# Designing an antibody Fv against ribonuclease P protein

The target was the ribonuclease P protein component from Thermotogota.

Target sequence: MNLKDQSLSKNERLRRKADFDRVFKKGKSIVDPFFVVLYVKNGLPFSRIGVSIKRKFGKANSRNRLRRLVKEVYRTNKSAFPNGYDILFIARKDLSDLFKKRKVGFIDMVPVVIRIAEKTGETSDEKDTAVSDRFLQEKDLT

Starting Fv, numbered sequentially along each chain: VH: EVQLQQSGTVLARPGASVKMSCEASGYDGDDYEFHWVKQRPGQGLEWIGAIHPKFGVISYIQKFKGKAKLTAVTSTTSVYMELSSLTNEDSAVYYCTLKDHDTSLLYWGQGTLVTVSA VL: EIVLTQSPVTLSVTPGDSVSLSCRASRDVAIFLHWFQQTSHESPRLLIKYISLLESGIPSRFSGSGSGTDFTLSINSVETEDFGMYFCQQSYSDAYTFGGGTKLEIK

Predicted structure:
């Protein structure tokens, strides 16, 4: 049985601007209907998470409730994610809208977080940058 | 109002390649995602793939890996699809559609007709 | 890949009839099931997102229901502009798929 716990300590949360900036600048990307997820190795024996929700997606208390929900779903499914990564969940508007309409809750979020975790396992172990590299080589740059 | 304008009808020979375009206008979001859909005459809709220009993420359904190639221009809201090694099975209308983060596939282009004949 | 099976293939009705169109997924797609309409020679149009949420501007005679693998699009009192093709679509996986479609035609 795995010994990973379901707690989310203060040290397991992204808090510093520099850490967010590094994930934005260097993170690999997963695009999902509910999230854009950015992740990058952090050199620590544990992963850290952050949740970003644009101010235009709701009032502060609504955004904080959604942040707590996303963190709780992550916390209870932590073993599906690799250790040693900084992971940023960027909420997309569909998630925020469905949450405000009470059309998505914990149960609905679990499969979303699990499929994202599967993709971090695939890309963290292999170089998925080949697809992105081909795309960047063909972009027109101005 | 968001509009998607696709490039015009293509007549092509077997074995050739075609590159078609889709340009968005009236869109002011920062989280936009383009999808491509094939429809043969009298047939249903067939998803090809998607591209998210901001994050550089591309996906294809297995059938179209190596057949279709999606690219984007980072300085504009234009995306492209190239189809290679054309056969009669590639004769179809190809739609581009924009997923605004508000909804799934909400905005659709008028379609590009591709006809492959000897 | 997730297969969406629509039934019936064709449904012939008279305006004013109420109808239900079925979509069955090969695996659980959670809430990521959407419905499109395609009338003659036009681009597809989003009707319903996330099982049951009507897109803005869609008449209230359209409704969606279901869960998991079994989904239904209902049209209460079909109008003449409703005839055409209807497709379900899943966004649960990285590879989206459409159902084969149901043709709604005038009897």
């Amino acid at each position: 049985m795995n010994l990973k716990d379901q707690s989310l300590s203060k040290n397991e949360r992204l808090r510093r601007k520099a850490d967010f900036d590094r994930v934005f600048k260097k993170g690999k990307s997963i695009v999902d209907p509910f999230f854009v997820v950015l992740y990058v190795k952090n050199g620590l024996p544990f992963s850290r998470i952050g949740v970003s929700i644009k101010r235009k997606f709701g009032k502060a208390n609504s955004r904080n409730r959604l942040r707590r929900l996303v963190k709780e779903v992550y916390r209870t499914n932590k073993s599906a994610f690799p250790n040693g990564y900084d992971i940023l969940f960027i909420a997309r508007k569909d998630l925020s809208d469905l949450f405000k309409k009470r059309k998505v809750g914990f149960i609905d979020m679990v499969p979303v977080v699990i499929r994202i975790a599967e993709k971090t396992g695939e890309t963290s172990d292999e170089k998925d940058t080949a697809v992105s590299d081909r795309f960047l080589q063909e972009k027109d740059l101005t | 109002e968001v509009q998607l304008q696709q490039s015009g009808t293509v007549l092509a020979r077997p074995g050739a390649s075609v590159k078609m375009s889709c340009e968005a206008s009236g869109y002011d979001g920062d989280d936009y995602e383009f999808h491509w859909v094939k429809q043969r005459p009298g047939q249903g809709l067939e998803w090809i793939g998607a591209i998210h220009p901001k994050f550089g993420v591309i996906s294809y359904i297995q059938k179209f890996k190596g057949k279709a190639k999606l690219t984007a221009v980072t300085s504009t809201t234009s995306v492209y699809m190239e189809l290679s090694s054309l056969t009669n099975e590639d004769s179809a209308v190809y739609y581009c559609t924009l997923k605004d983060h508000d909804t799934s596939l909400l905005y659709w282009g008028q379609g590009t007709l591709v006809t492959v004949s000897a | 890949e997730i297969v969406l099976t629509q039934s019936p293939v064709t449904l012939s009705v008279t305006p004013g009839d109420s109808v239900s169109l079925s979509c069955r997924a090969s695996r659980d797609v959670a809430i990521f099931l959407h419905w499109f309409q395609q009338t003659s020679h036009e681009s597809p149009r989003l009707l319903i997102k996330y099982i049951s949420l009507l897109e803005s501007g869609i008449p209230s005679r359209f409704s969606g229901s279901g869960s998991g693998t079994d989904f239904t699009l209902s049209i209460n009192s079909v109008e003449t502009e409703d005839f055409g093709m209807y497709f379900c679509q899943q966004s649960y996986s990285d590879a989206y798929t459409f159902g084969g479609g149901t043709k709604l035609e005038i009897k």

Every structure, and every gain, loss or tie described here, was computed rather than measured.

## 1. VH Asp31

The first mutant changed VH aspartate 31 to asparagine in CDR-H1, where the aspartate formed a salt bridge with target Arg92. The edit left the predicted hold on the target far looser than that of the starting design. No reliable pose emerged. Asparagine has nearly the same shape but no charge, suggesting that the charge mattered.

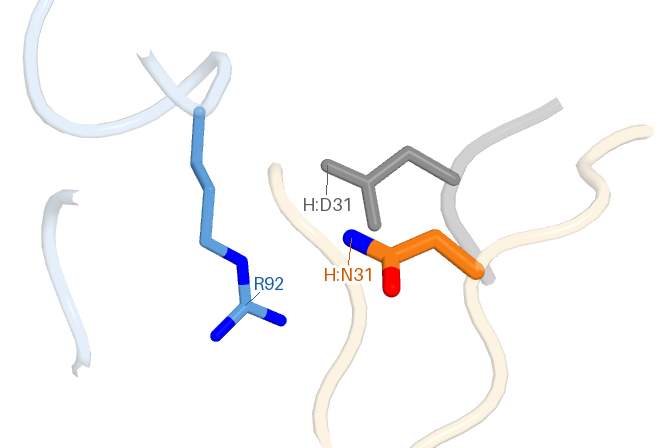
VH aspartate 31 to asparagine beside target Arg92, with the old side chain gray, the new one orange and the target blue. The close-ups each come from a single predicted structure, whose polar contacts are dashed; some don't hold up in repeat predictions, and the text doesn't count them.

## 2. VH Ile51 and VL Tyr92

VH isoleucine 51 to leucine accompanied VL tyrosine 92 to glutamate. The isoleucine had no stable target contact, while the tyrosine's backbone hydrogen-bonded to target Arg115. This mutant was modelled as a severely compromised binder. Its placement was uncertain, and since a backbone bond need not depend on the side chain, the contacts offered no explanation.

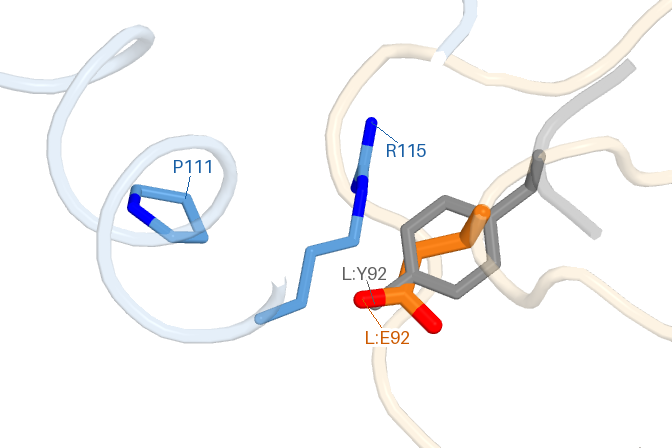
VL tyrosine 92 to glutamate, with target Pro111 and Arg115.

## 3. VH Phe55, VL Ser91 and VL Asp94

The edits were VH phenylalanine 55 to proline, VL serine 91 to alanine and VL aspartate 94 to asparagine. On the target, the phenylalanine rested against Val36 and Leu38, the serine grazed Pro33, and the aspartate paired with Lys119. The Fv was now predicted to bind much less readily. It found no convincing pose, perhaps for want of the aromatic packing, the salt bridge or both.

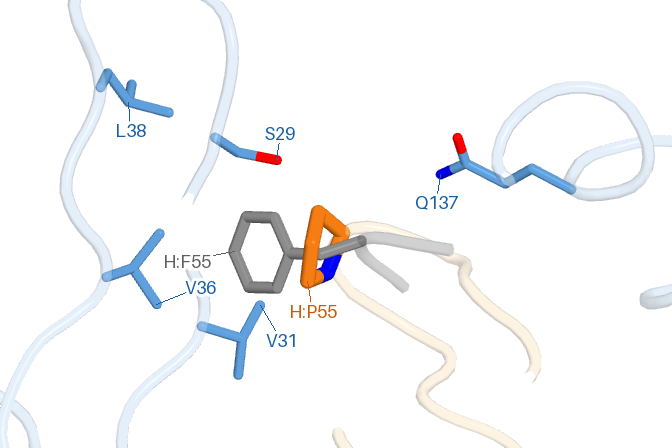
VH phenylalanine 55 to proline, with target Ser29, Val31, Val36 and Leu38.

## 4. VL Ser52

VL serine 52 to leucine altered a CDR-L2 residue that just brushed target Lys103. The computed effect was strongly unfavorable for binding. The model could not place the complex reliably. So light a contact explained little, though a bulky nonpolar group may sit poorly beside a lysine's charged tip.

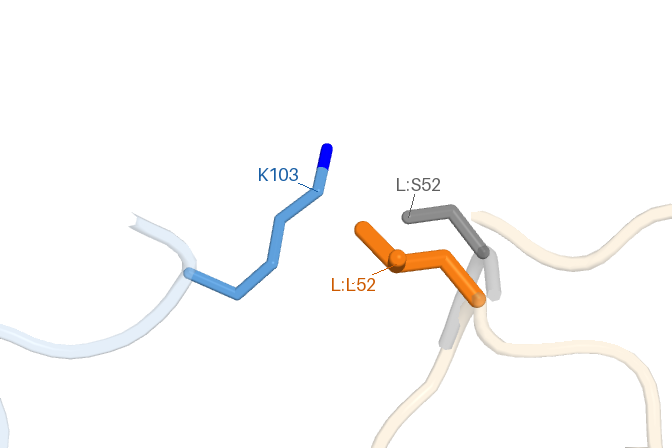
VL serine 52 to leucine, with target Lys103.

## 5. VH Phe55 and VL Leu53

This mutant combined VH phenylalanine 55 to histidine with VL leucine 53 to phenylalanine. The old residues lay against target Val36 and Leu38, and target Lys103, respectively. The modelled hold was much looser than the running best's, with no dependable pose. Histidine may have been too polar for its hydrophobic neighbors, or the new VL ring too bulky.

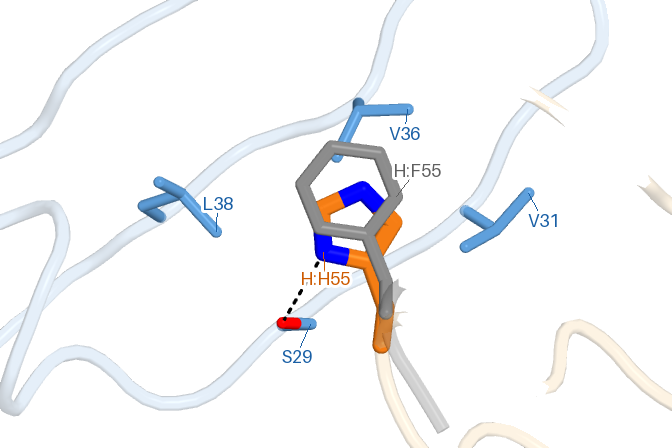
VH phenylalanine 55 to histidine, with target Ser29, Val31, Val36 and Leu38.

## 6. VH Ile58, VH Thr103 and VL Tyr50

VH isoleucine 58 to leucine came with VH threonine 103 to arginine and VL tyrosine 50 to isoleucine. The isoleucine skimmed target Val131, and the threonine's backbone hydrogen-bonded to target Asp94. The tyrosine also bonded to that aspartate and nestled against it and target Phe34 and Leu98.

The mutant behaved in prediction as a far poorer binder, without a settled pose. Losing the tyrosine's ring and hydroxyl was a plausible cause, though not an isolated one.

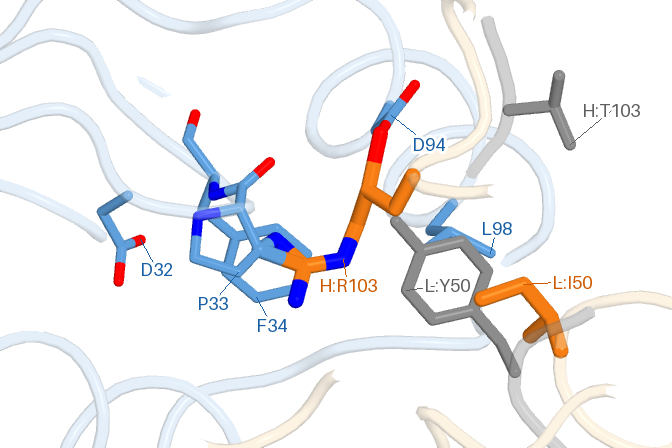
VL tyrosine 50 to isoleucine and VH threonine 103 to arginine, with target Phe34, Asp94 and Leu98.

## 7. VH Pro53 and Gly56

VH proline 53 to threonine and VH glycine 56 to asparagine changed CDR-H2 residues that lay at the edge of contact with target Phe135. The Fv was expected to bind far less readily. No trustworthy pose resulted. Glycine permits unusual backbone angles, so replacing it may have strained the loop.

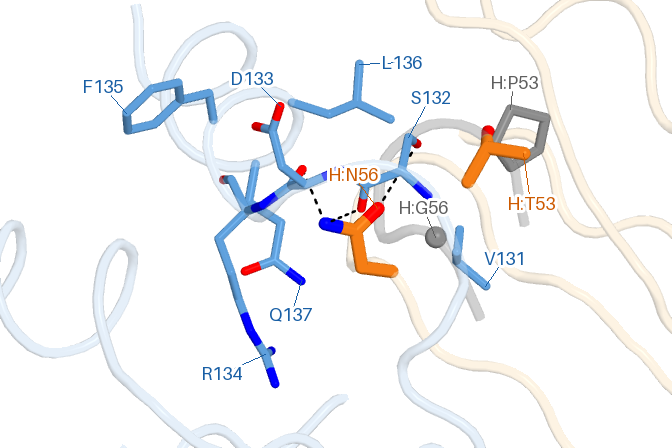
VH glycine 56 to asparagine and proline 53 to threonine, with target Val131 through Gln137.

## 8. VH His101 and VL Tyr92

VH histidine 101 to aspartate, in CDR-H3, was paired with VL tyrosine 92 to phenylalanine, in CDR-L3. The histidine leaned on target Lys93, and the tyrosine's backbone bonded to target Arg115. The predicted effect was favorable for binding, and this mutant became the running best.

In a shifted pose, VH Asp101 formed a salt bridge with target Lys56. VL Phe92 kept the backbone bond and added packing against target Arg115. Either new contact could have contributed.

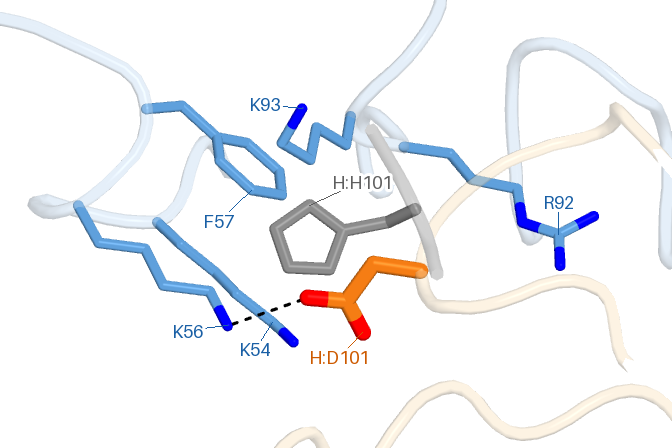
VH histidine 101 to aspartate, with target Lys54, Lys56, Arg92 and Lys93.

## 9. VH Pro53, Val57 and Asp102

The VH edits were proline 53 to tyrosine, valine 57 to histidine and aspartate 102 to tyrosine. The proline now had no lasting contact, the valine sat against target Ser29 and Val31, and the aspartate formed a salt bridge with target Lys93. The computed hold became far looser than the running best's, and the pose was unresolved. Added bulk or the lost charge could have been responsible.

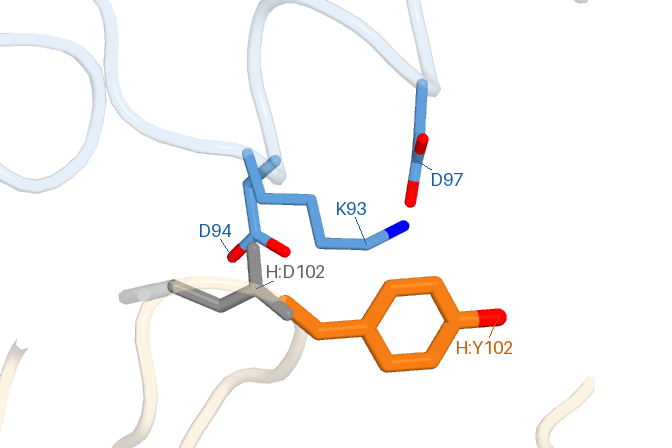
VH aspartate 102 to tyrosine, with target Lys93, Asp94 and Asp97.

## 10. VH Ser59, VH Lys99 and VL Leu53

This mutant carried VH serine 59 to alanine, VH lysine 99 to arginine and VL leucine 53 to methionine. The serine made no regular contact, the lysine sat near the like charge of target Arg92, and the leucine met target Leu98 and Lys103. It was modelled as an improved binder, and all its edits entered the running best.

The pose moved. VH Arg99 paired with target Asp94, VL Met53 lay along target Asp97, Leu98 and Lys101, and VH Ala59 still made no steady contact. VH Asp102 gained a bridge to target Lys56, while VH Thr103 lost its bond to target Asp94. Trading repulsion for attraction probably helped, as may methionine's flexible reach, but neither was tested alone.

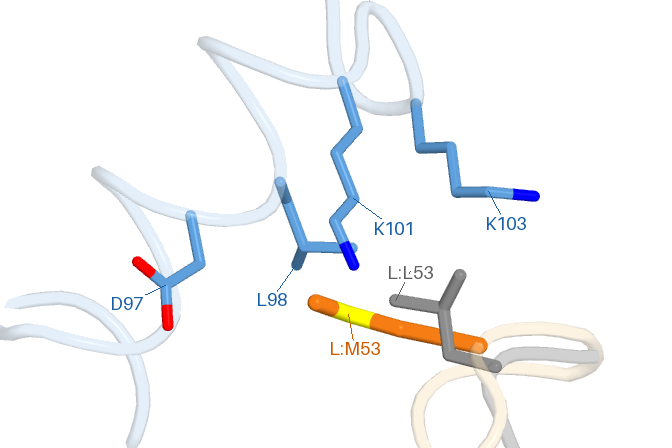
VL leucine 53 to methionine, with target Asp97, Leu98, Lys101 and Lys103.

## 11. VH His52, VH Asp102 and VL Tyr96

VH histidine 52 to aspartate joined VH aspartate 102 to leucine and VL tyrosine 96 to arginine. On the target, the histidine covered Val31, the aspartate bridged to Lys56, and the tyrosine grazed Pro33. The Fv was predicted to bind much less readily and lacked a credible pose. Removing a salt bridge and placing charges beside nonpolar residues were both possible causes.

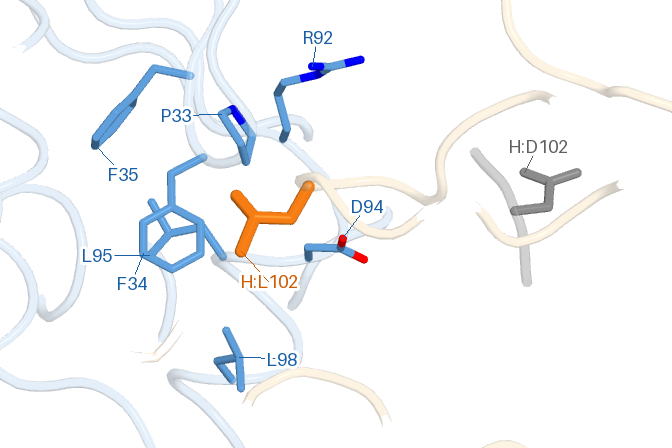
VH aspartate 102 to leucine, overlaid on the earlier pose, with target Phe34, Arg92 and Asp94.

## 12. VH Lys54

VH lysine 54 to arginine changed a CDR-H2 residue in marginal contact with target Arg134. The computed effect was strongly unfavorable for binding.

The new arginine packed against target Phe135 and hydrogen-bonded to its backbone, but the pose shifted. VH Arg99 gained contacts with target Pro33 while approaching the positive target Arg92, against which VH Asp31 no longer packed. That repulsion may have outweighed the added contacts.

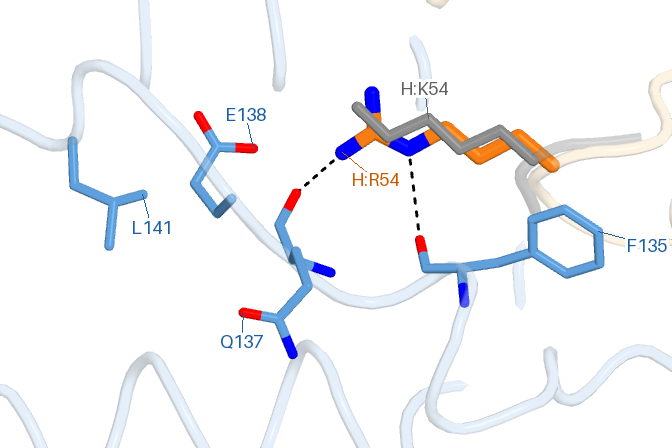
VH lysine 54 to arginine, with target Phe135, Gln137, Glu138 and Leu141.

## 13. VH Ile58, VL Ile31 and VL Tyr50

The edits were VH isoleucine 58 to glutamine, VL isoleucine 31 to phenylalanine and VL tyrosine 50 to histidine. VH Ile58 had no persistent contact, VL Ile31 touched target Phe34 and Asp108, and the tyrosine still engaged target Phe34, Asp94 and Leu98. The predicted hold was far looser than the running best's, with no clear pose. Reshaping both VL side chains around target Phe34 may have spoiled their fit.

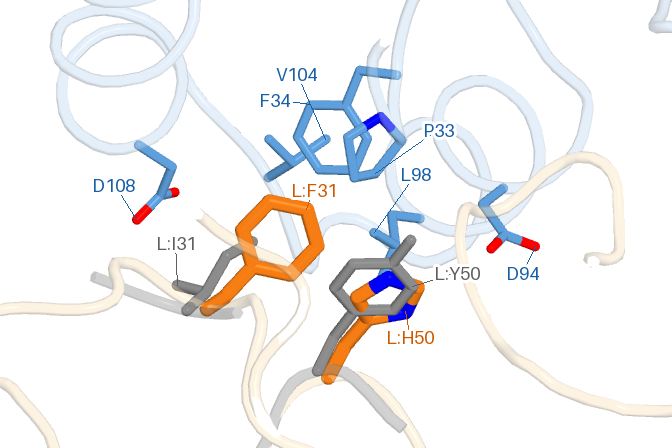
VL isoleucine 31 to phenylalanine and tyrosine 50 to histidine, overlaid on the earlier pose, with target Phe34, Asp94, Leu98 and Asp108.

## 14. VH Pro53

VH proline 53 to leucine replaced a residue that only skimmed target Leu141. The mutant was modelled as a severely compromised binder and could not be placed with confidence. That faint contact did not account for so large a loss.

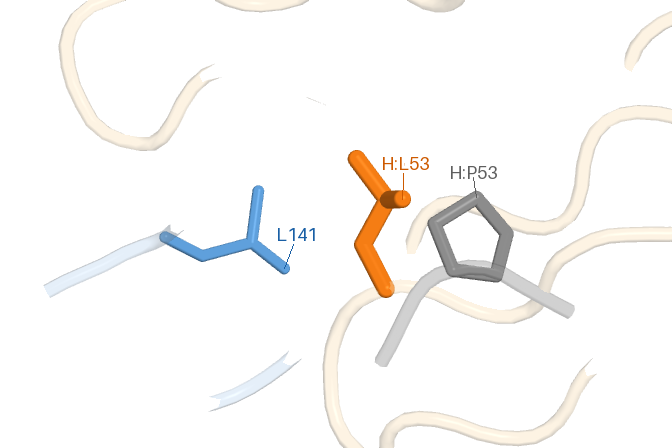
VH proline 53 to leucine, with target Leu141.

## 15. VH Glu33

VH glutamate 33 to glutamine altered another CDR-H1 salt-bridge partner of target Arg92. The Fv was expected to bind far less readily, and no reliable pose formed. As at VH position 31, an amide could not stand in for the acid, again pointing to charge.

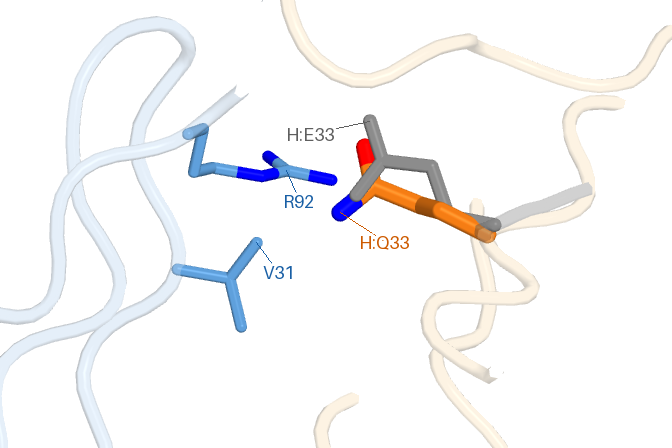
VH glutamate 33 to glutamine, overlaid on the earlier pose, with target Val31 and Arg92.

## 16. VH Asp101

VH aspartate 101 to histidine restored the starting residue where the aspartate bridged to target Lys54 and Lys56. The predicted effect was strongly favorable for binding, making this mutant the running best.

In the shifted pose, the histidine packed against and hydrogen-bonded to target Arg92, and made a backbone-to-backbone bond with target Lys93. VH Asp102 left its bridge with target Lys56 and took over target Lys54 from VH Asp30, while VL Ile31 reached target Val104. Histidine apparently seated the loop better than a second acid did. This hinted that VL Phe92 drove mutant 8's gain, although the background had since changed.

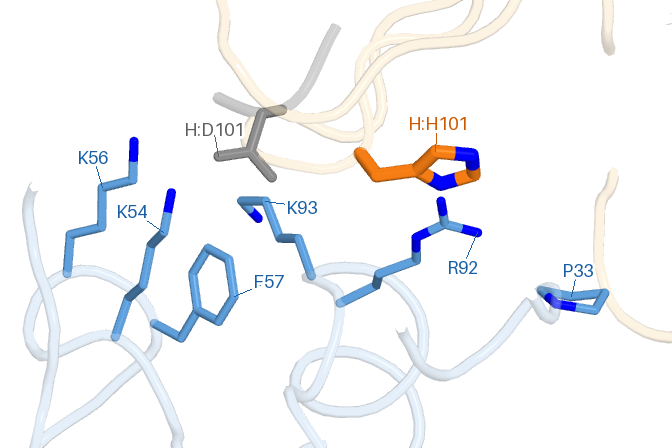
VH aspartate 101 to histidine, with target Lys54, Lys56, Arg92 and Lys93.

## 17. VH Pro53

VH proline 53 to glutamate changed a residue then without steady target contact. The computed hold stayed about as it was, and the running best was kept.

The glutamate also found no partner. VH Asp30, Asp31 and Phe55 gained packing around target Arg134 and Phe135, while VH Asp102 and VL Met53 lost packing on target Lys54 and Lys101, respectively. Proline was evidently not essential here, but the contacts did not explain why glutamate was tolerated when leucine, in an earlier background, was not.

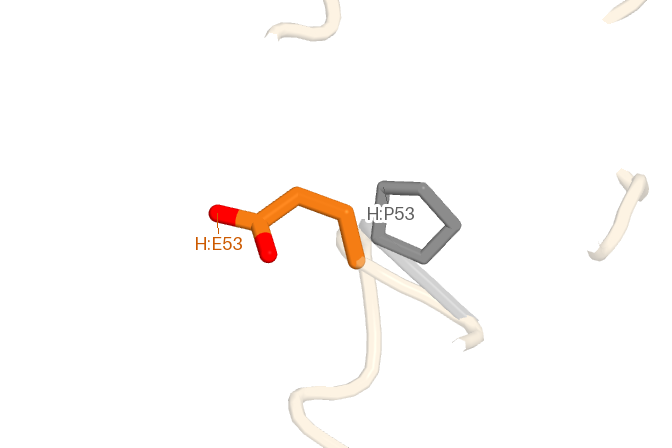
VH proline 53 to glutamate, with no target residue close enough to show.

## The best design and the target's preferences

Mutant 16 was the best overall, with a confidently modelled interface and far better predicted binding than the start. Its net edits were VH serine 59 to alanine, VH lysine 99 to arginine, VL leucine 53 to methionine and VL tyrosine 92 to phenylalanine.

Final sequences: VH: EVQLQQSGTVLARPGASVKMSCEASGYDGDDYEFHWVKQRPGQGLEWIGAIHPKFGVIAYIQKFKGKAKLTAVTSTTSVYMELSSLTNEDSAVYYCTLRDHDTSLLYWGQGTLVTVSA VL: EIVLTQSPVTLSVTPGDSVSLSCRASRDVAIFLHWFQQTSHESPRLLIKYISMLESGIPSRFSGSGSGTDFTLSINSVETEDFGMYFCQQSFSDAYTFGGGTKLEIK

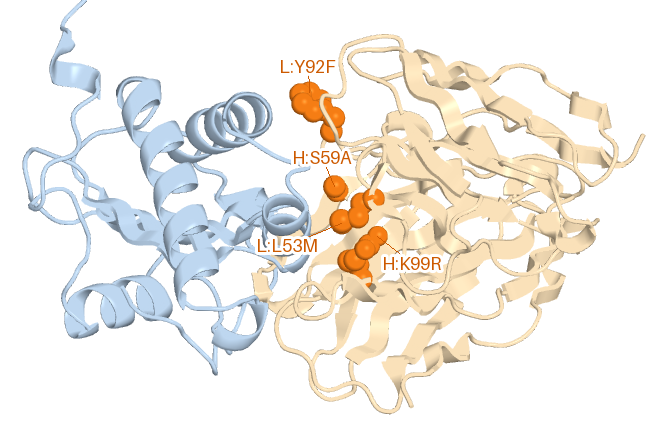
The final complex, with the target pale blue, the binder pale orange and side chains that differ from the start as orange spheres.

The predictions favored charge matched to each patch of the target. The clearest evidence concerned target Arg92, which called for acids at VH 31 and 33 and histidine at VH 101, although VH Glu33's bridge was not evident in the final model. Aspartates at VH 102 and VL 94 met target Lys54 and Lys119. Target Asp94 instead drew positive VH Arg99 and VL Lys49, plus hydrogen bonds from VH Ser104 and VL Tyr50.

Elsewhere, the favored design relied on aromatic and nonpolar packing, supported only by the models and combined edits. VL Ile31, Phe32 and Tyr50 surrounded target Phe34, VL Met53 covered target Leu98, and VL Phe92 rested on target Pro111. VH His52, Phe55 and Val57 gathered around target Val31.

The predictions argued against neutralizing the acids at VH 31 and 33, leucine at VL 52 or VH 53, and arginine at VH 54. More tentatively, they discouraged replacing VH Phe55, VH Asp102 or VL Tyr50, and placing positive charge close to target Arg92.